# Side-chain replacements in a minibinder for a helix-turn-helix regulator

The target was a helix-turn-helix transcriptional regulator from Comamonadaceae.

Target sequence: MQLNRTKPEAPVYIQGPRLRQRWGISNSTFYEKLKAGVIPAPEYPFGPSKPYWRMEAIERFEDASKVGA

Starting binder sequence: SSIFDRIRNLLSKYFTKSEIDLILKQLRKLPLKFVEEFFNQSTKVIKKEEKKYKDPKSGLSEKEYIADVQVAVLSILAKVQKKNKQ

Structure prediction before any mutation:
């Protein structure tokens, strides 16, 4: 199986500041959506102060959020 | 020095000691070939991110640079762990 050659260098994770920048939303909007369960839950590999989001989950969320397609 | 000592030295600027200990704990569960892949890929990405940061046009802060390295290294760890689970 040669999985790593289909999307070389694709990041597995993204952090909050760059995710907010990617979506162009305020910090308050981001945390409101996170608390509501609207956006994917993060992982905490080093404990609760450093959330990391899987890009796969972000991309699935973005695809599902596109209009009716 | 061992591959694990080399990895600790590589990561020392970007992670705390306790964070490195957690990374090394995960790497010790893997066959040597995946530990070597992690080291080689992490070395490459650190050099790439450092070159970007040192470019005056980048506009990156040191904190952004360190965070970008952290994300890249954790992504490499996840990739080698996934290969091992085949």
């Amino acid at each position: 199986m040669q999985l790593n050659r289909t999307k070389p260098e694709a990041p597995v994770y993204i952090q909050g500041p760059r995710l907010r920048q990617r979506w162009g939303i305020s910090n308050s909007t981001f945390y409101e959506k996170l608390k509501a369960g609207v956006i994917p839950a993060p992982e905490y590999p080093f404990g609760p102060s450093k959330p990391y989001w899987r890009m796969e989950a972000i991309e699935r969320f973005e695809d599902a959020s596109k209009v009716g397609a | 020095s061992s591959i694990f000592d080399r990895i600790r030295n590589l990561l020392s600027k970007y992670f705390t000691k306790s964070e490195i200990d957690l990374i090394l704990k995960q790497l010790r569960k893997l066959p040597l070939k995946f530990v070597e892949e992690f080291f080689n890929q992490s070395t490459k990405v650190i050099k790439k991110e450092e070159k970007k940061y040192k470019d005056p046009k980048s506009g990156l802060s040191e904190k952004e640079y360190i965070a970008d390295v952290q994300v890249a290294v954790l992504s490499i760890l996840a990739k080698v762990q996934k290969k091992n689970k085949q």

All structures and outcomes described here were predicted rather than measured, and real binding may differ.

Trial 1. The replacement L22V, in helix 2 of the binder, was favored by the calculation over the starting design. Leucine and valine both rested against F46, a loop residue of the target, so the contacts did not explain the gain. The shorter hydrocarbon may have fitted more comfortably beside the aromatic ring. This variant became the current lead.

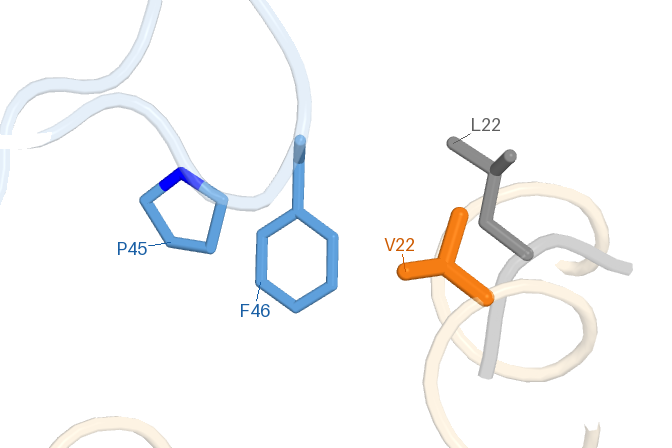
L22V beside target P45 and F46, with the old side chain in gray, the new one in orange and target residues in blue. These views use one predicted model apiece and draw its polar contacts as dashes; only those that persist from model to model count as bonds in the text.

Trial 2. A67D/K79R, both in helix 4, was predicted to be strongly beneficial. A67 had only grazed target Q15, whereas aspartate lay against it. Arginine preserved the lysine's hydrogen bond to the backbone of target A10 and leaned on target E9 instead of V12, a reasonable setting for a positive group. Binder Q70 also gained a hydrogen bond to target Y52. The benefit could not be assigned to either replacement, and both were carried forward.

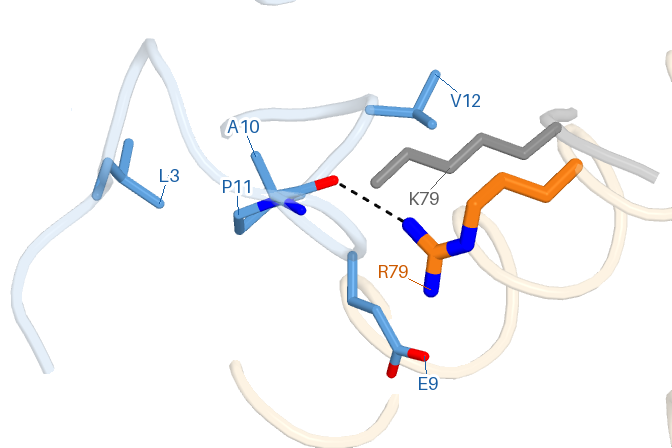
K79R with target E9, A10, P11 and V12.

Trial 3. The calculation strongly disfavored V71I, in helix 4. Valine had nestled among target Y13, Q15 and Y52; isoleucine touched I14 and Q15 but lost the tyrosines. A salt bridge appeared between binder R79 and target E9 without rescuing the variant. The larger side chain probably could not occupy the same seat between the rings, and V71 was retained.

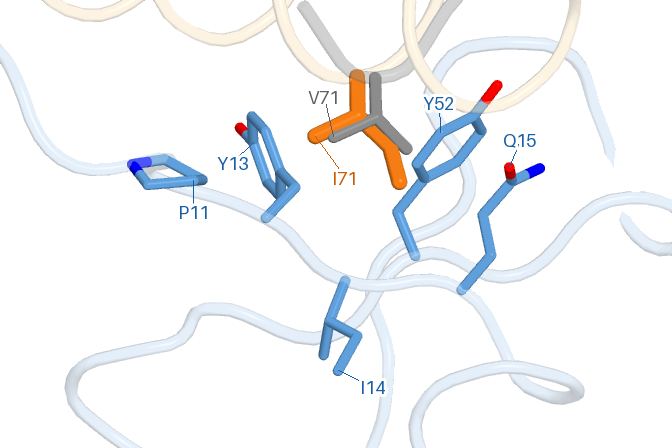
V71I with target Y13, I14, Q15 and Y52.

Trial 4. Q41H, in helix 3, was predicted to be neutral. Neither glutamine nor histidine made lasting contact with the target, so exchanging an amide for an imidazole presumably had little to act on. The current lead was unchanged.

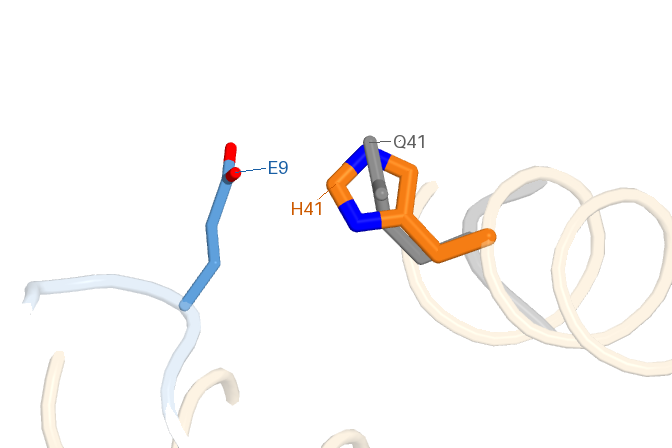
Q41H with target E9.

Trial 5. A78D, in helix 4, was predicted to be beneficial. Aspartate maintained the alanine's contact with target V12 and added a salt bridge to target R54. Binder K82 now lay near that arginine too, a potentially repulsive arrangement, but the new charge pair apparently outweighed any penalty. D78 joined V22, D67 and R79 in the current lead.

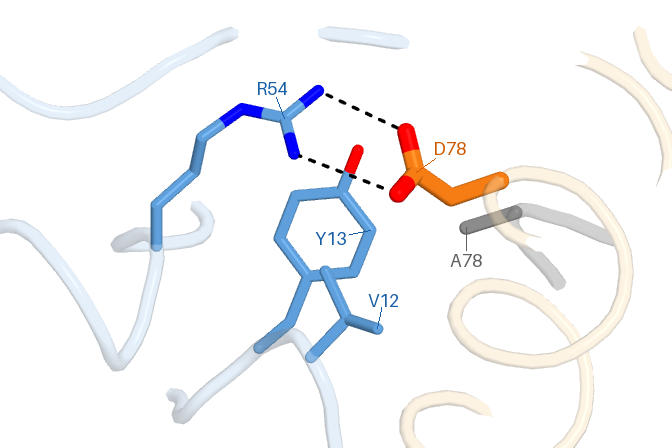
A78D with target V12, Y13 and R54.

Trial 6. V45Q, in helix 3, was neither favored nor disfavored. The position had no persistent target partner with either the hydrophobic valine or the longer, polar glutamine, which probably accounted for the indifference. The replacement was not adopted.

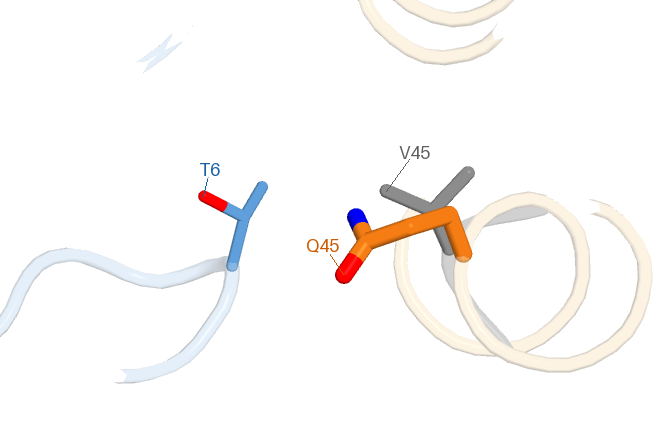
V45Q with target T6.

Trial 7. Q41D/D67T, spanning helices 3 and 4, was predicted to be strongly deleterious. Residue 41 still had no stable contact with the target, and threonine at 67 met target Q15 as aspartate had. Binder Q70, however, gave up its hydrogen bond to target Y52 and formed one to Q15. Loss of the interfacial carboxylate was the more plausible cause, although an effect of D41 on its own helix could not be excluded. Both replacements were dropped.

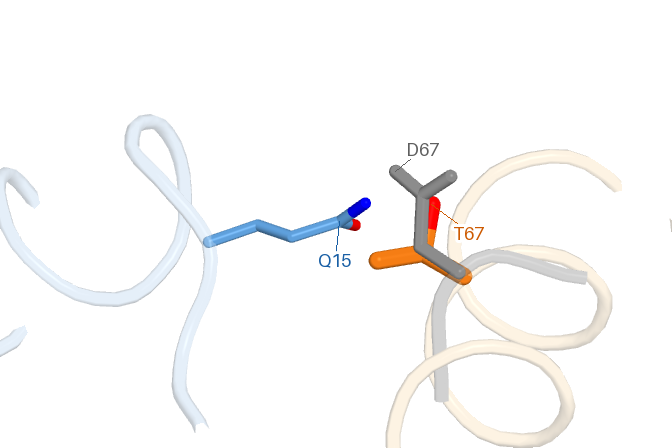
D67T with target Q15.

Trial 8. The calculation was indifferent to Y14F, in helix 1. Neither ring engaged the target consistently, and the hydroxyl group seemed dispensable to the modelled complex. The current lead kept its tyrosine.

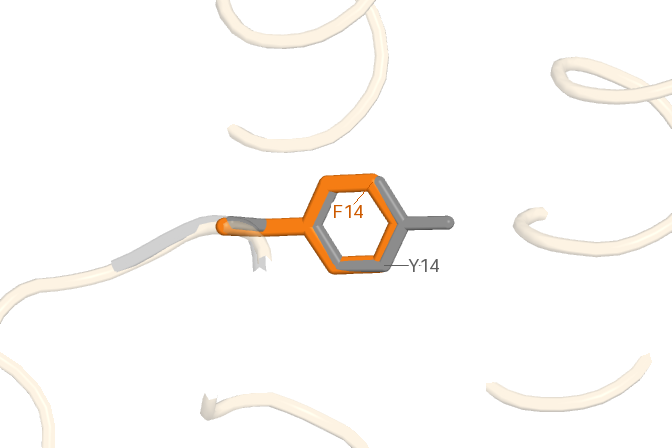
Y14F in the binder, with no target residue near enough to be drawn.

Trial 9. S75I, in helix 4, was strongly disfavored by the calculation. Serine had fitted against target P11 and V12 while hydrogen bonding to the V12 backbone; isoleucine, which has no polar group in its side chain, kept only a nonpolar contact with V12. Binder E19 lost its salt bridge to target K50, binder Q70 switched from target Y52 to Q15, and binder D78 parted from V12. These scattered changes suggested that a bulky group so near the target backbone had displaced the binder. Serine stayed.

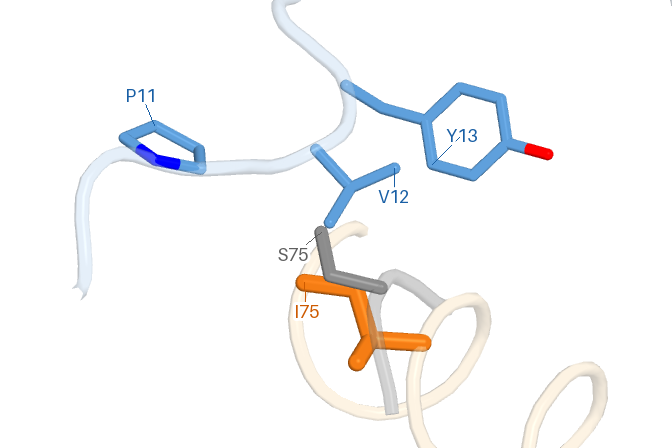
S75I with target P11, V12 and Y13.

Trial 10. K48E/L74A, in helices 3 and 4, was predicted to be neutral. K48 had merely brushed target P8, and glutamate found no regular partner. Alanine at 74 still reached target Y13, F46 and Y52, as leucine had. Around it, binder D67 took over from E19 in pairing with target K50, binder Q26 hydrogen bonded to the backbone of target P45, and binder Q70 and V71 lost contact with Y52. The interface seemed to resettle with gains and losses in balance, and neither replacement was kept.

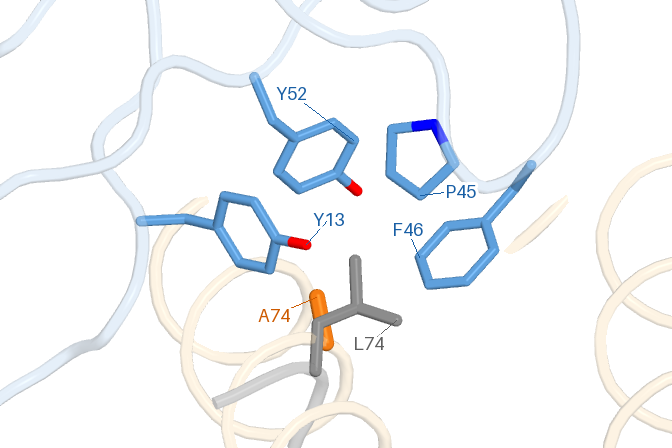
L74A with target Y13, P45, F46 and Y52.

Trial 11. V22S, in helix 2, was disfavored by the calculation. Serine still touched target F46, so no lost partner explained the result. A small hydroxyl-bearing side chain probably covered the phenyl ring less well than valine. With trial 1, this pointed to a preference for a compact but hydrophobic residue, and V22 remained.

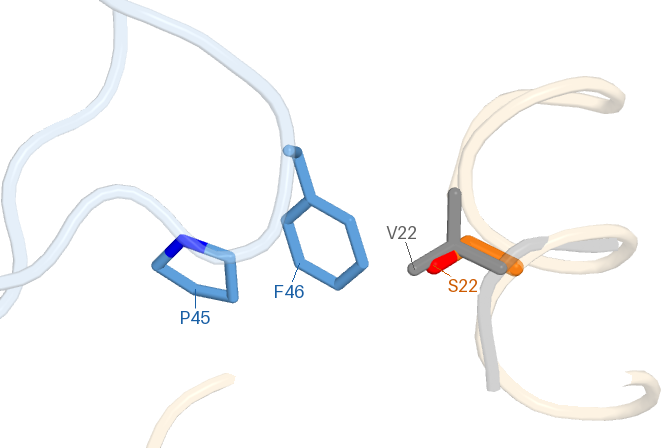
V22S with target P45 and F46.

Trial 12. For S75N/D78A, in helix 4, the prediction was strongly deleterious. Asparagine retained the serine's contacts and added a hydrogen bond to the backbone of target Y13. Alanine stayed against target V12 but surrendered the salt bridge to R54, and binder Q70 lost its bond to target Y52. Undoing trial 5 probably explained part of the decline, and the bulk of asparagine may have added to it despite the extra hydrogen bond. The pair was discarded.

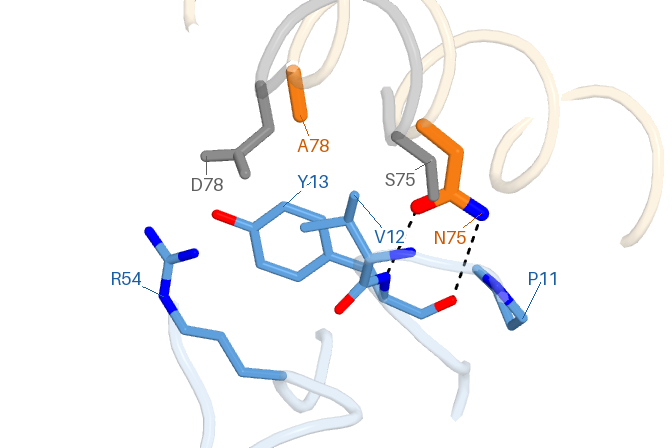
S75N/D78A with target P11, V12, Y13 and R54.

Trial 13. The calculation strongly disfavored D68I/D78Y, also in helix 4. D68 had formed a salt bridge with target R18, which isoleucine scarcely reached. Tyrosine at 78 lay against target V12 and R54 and hydrogen bonded to the arginine, but could not supply a countercharge. Uncharged groups appeared to be poor substitutes for the carboxylates, though the share of each replacement was unresolved. Both aspartates were retained.

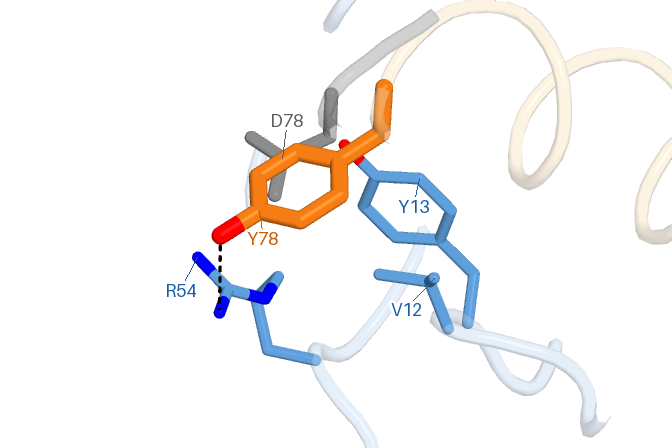
D78Y with target V12, Y13 and R54.

Trial 14. L74K/S75A, at adjacent positions of helix 4, was predicted to be highly deleterious. Lysine contacted target P45 as well as the leucine's partners Y13, F46 and Y52, bringing a charge into largely nonpolar surroundings. Alanine still touched target V12 but lacked the serine's backbone hydrogen bond and its contact with P11. Binder K63 also came close to the similarly charged target K50. Partial burial of a charge, loss of the hydroxyl or both could have been responsible, and the current lead stood.

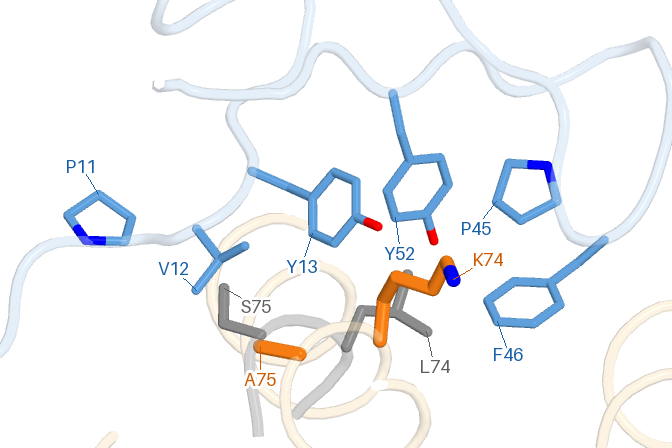
L74K/S75A with target P11, V12, Y13, P45, F46 and Y52.

Trial 15. Q70Y, in helix 4, came out neutral in the calculation. Glutamine had hydrogen bonded to target K50 and Y52. Tyrosine kept the bond to K50 and lost that to Y52, while laying its ring against F46 and K50. The added surface contact may have offset the missing polar one. The replacement was not carried forward.

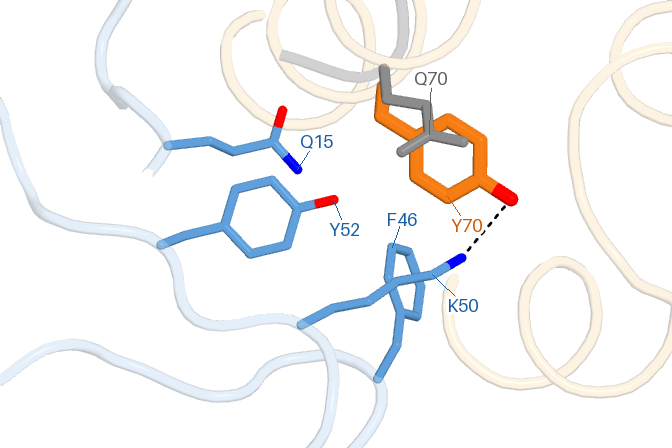
Q70Y with target Q15, F46, K50 and Y52.

Trial 16. L74A/K82E, in helix 4, was neither favored nor disfavored. Glutamate removed the positive charge near target R54 but formed no lasting contact of its own. Alanine again met target Y13, F46 and Y52, with the same rearrangement as in trial 10. The two trials together suggested that position 74 tolerated alanine and that K82 cost little, although neither replacement was tested alone. The current lead was kept.

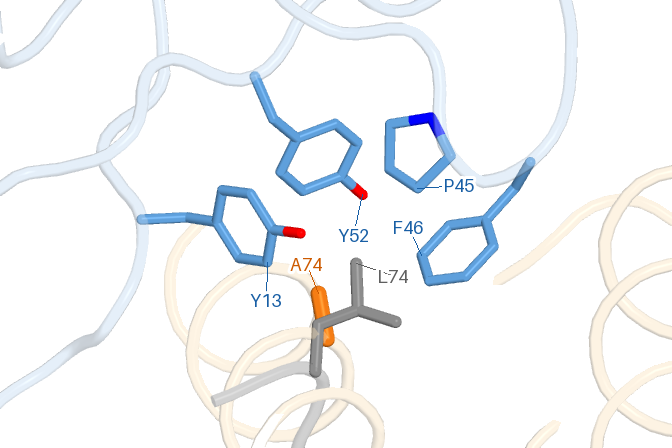
L74A with target Y13, P45, F46 and Y52.

Trial 17. V71D, in helix 4, was predicted to be deleterious. Aspartate touched target Y13 and I14 and hydrogen bonded to Q15, but lacked the valine's contact with Y52; binder S75 also drew away from target P11. A carboxylate probably suited this partly aromatic site less well than a small hydrocarbon, though it cost less than isoleucine had. Valine was retained.

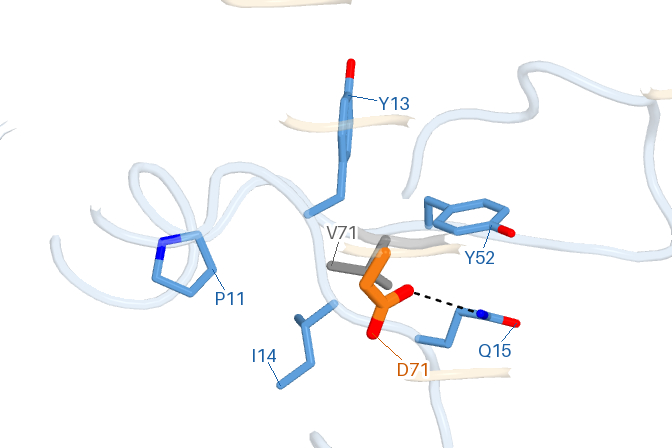
V71D with target P11, Y13, I14, Q15 and Y52.

The best design overall was the lead reached in trial 5, L22V/A67D/A78D/K79R. The calculation strongly favored it over the start and predicted its interface with confidence.

Final binder sequence: SSIFDRIRNLLSKYFTKSEIDVILKQLRKLPLKFVEEFFNQSTKVIKKEEKKYKDPKSGLSEKEYIDDVQVAVLSILDRVQKKNKQ

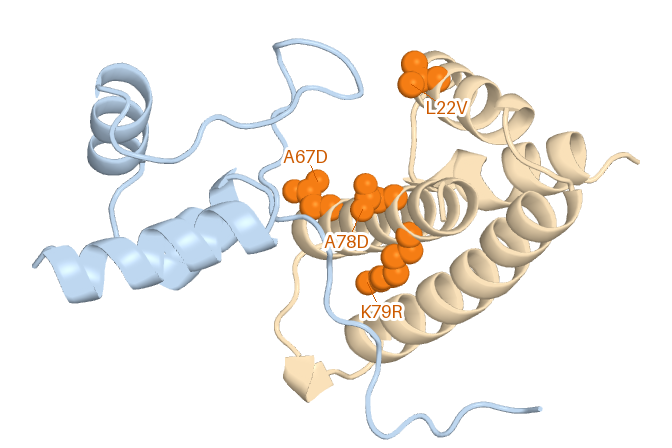
The whole final complex, with the target in pale blue, the binder in pale orange and side chains that differ from the start as orange spheres.

The predictions favored a binder that laid helix 4 along the target's loops, while binder F15, E19, V22 and I23 gathered around target F46. Fit appeared to matter more than size in the nonpolar center. Valine was preferred to leucine or serine at binder position 22, and to isoleucine or aspartate at 71, where it alone reached target Y52. Leucine suited position 74, and alanine appeared acceptable. Position 75 was best served by serine, small and able to hydrogen bond to the target backbone; every variant lacking it was strongly disfavored, although only isoleucine was tested alone.

Around this center, the predictions favored complementary charge: binder D78 opposite target R54, D68 opposite R18 and R79 opposite E9, with D67 beside target Q15. Only D78 was isolated as a gain, and the evidence for the others came from paired replacements. Binder position 70 accepted glutamine or tyrosine, and single replacements at the noncontacting positions 14, 41 and 45 offered no advantage. The changes to avoid were added bulk at 71 or 75, a polar group at 22 or 71 and, on the evidence of pairs, a positive charge at 74 or removal of the aspartates at 67, 68 and 78.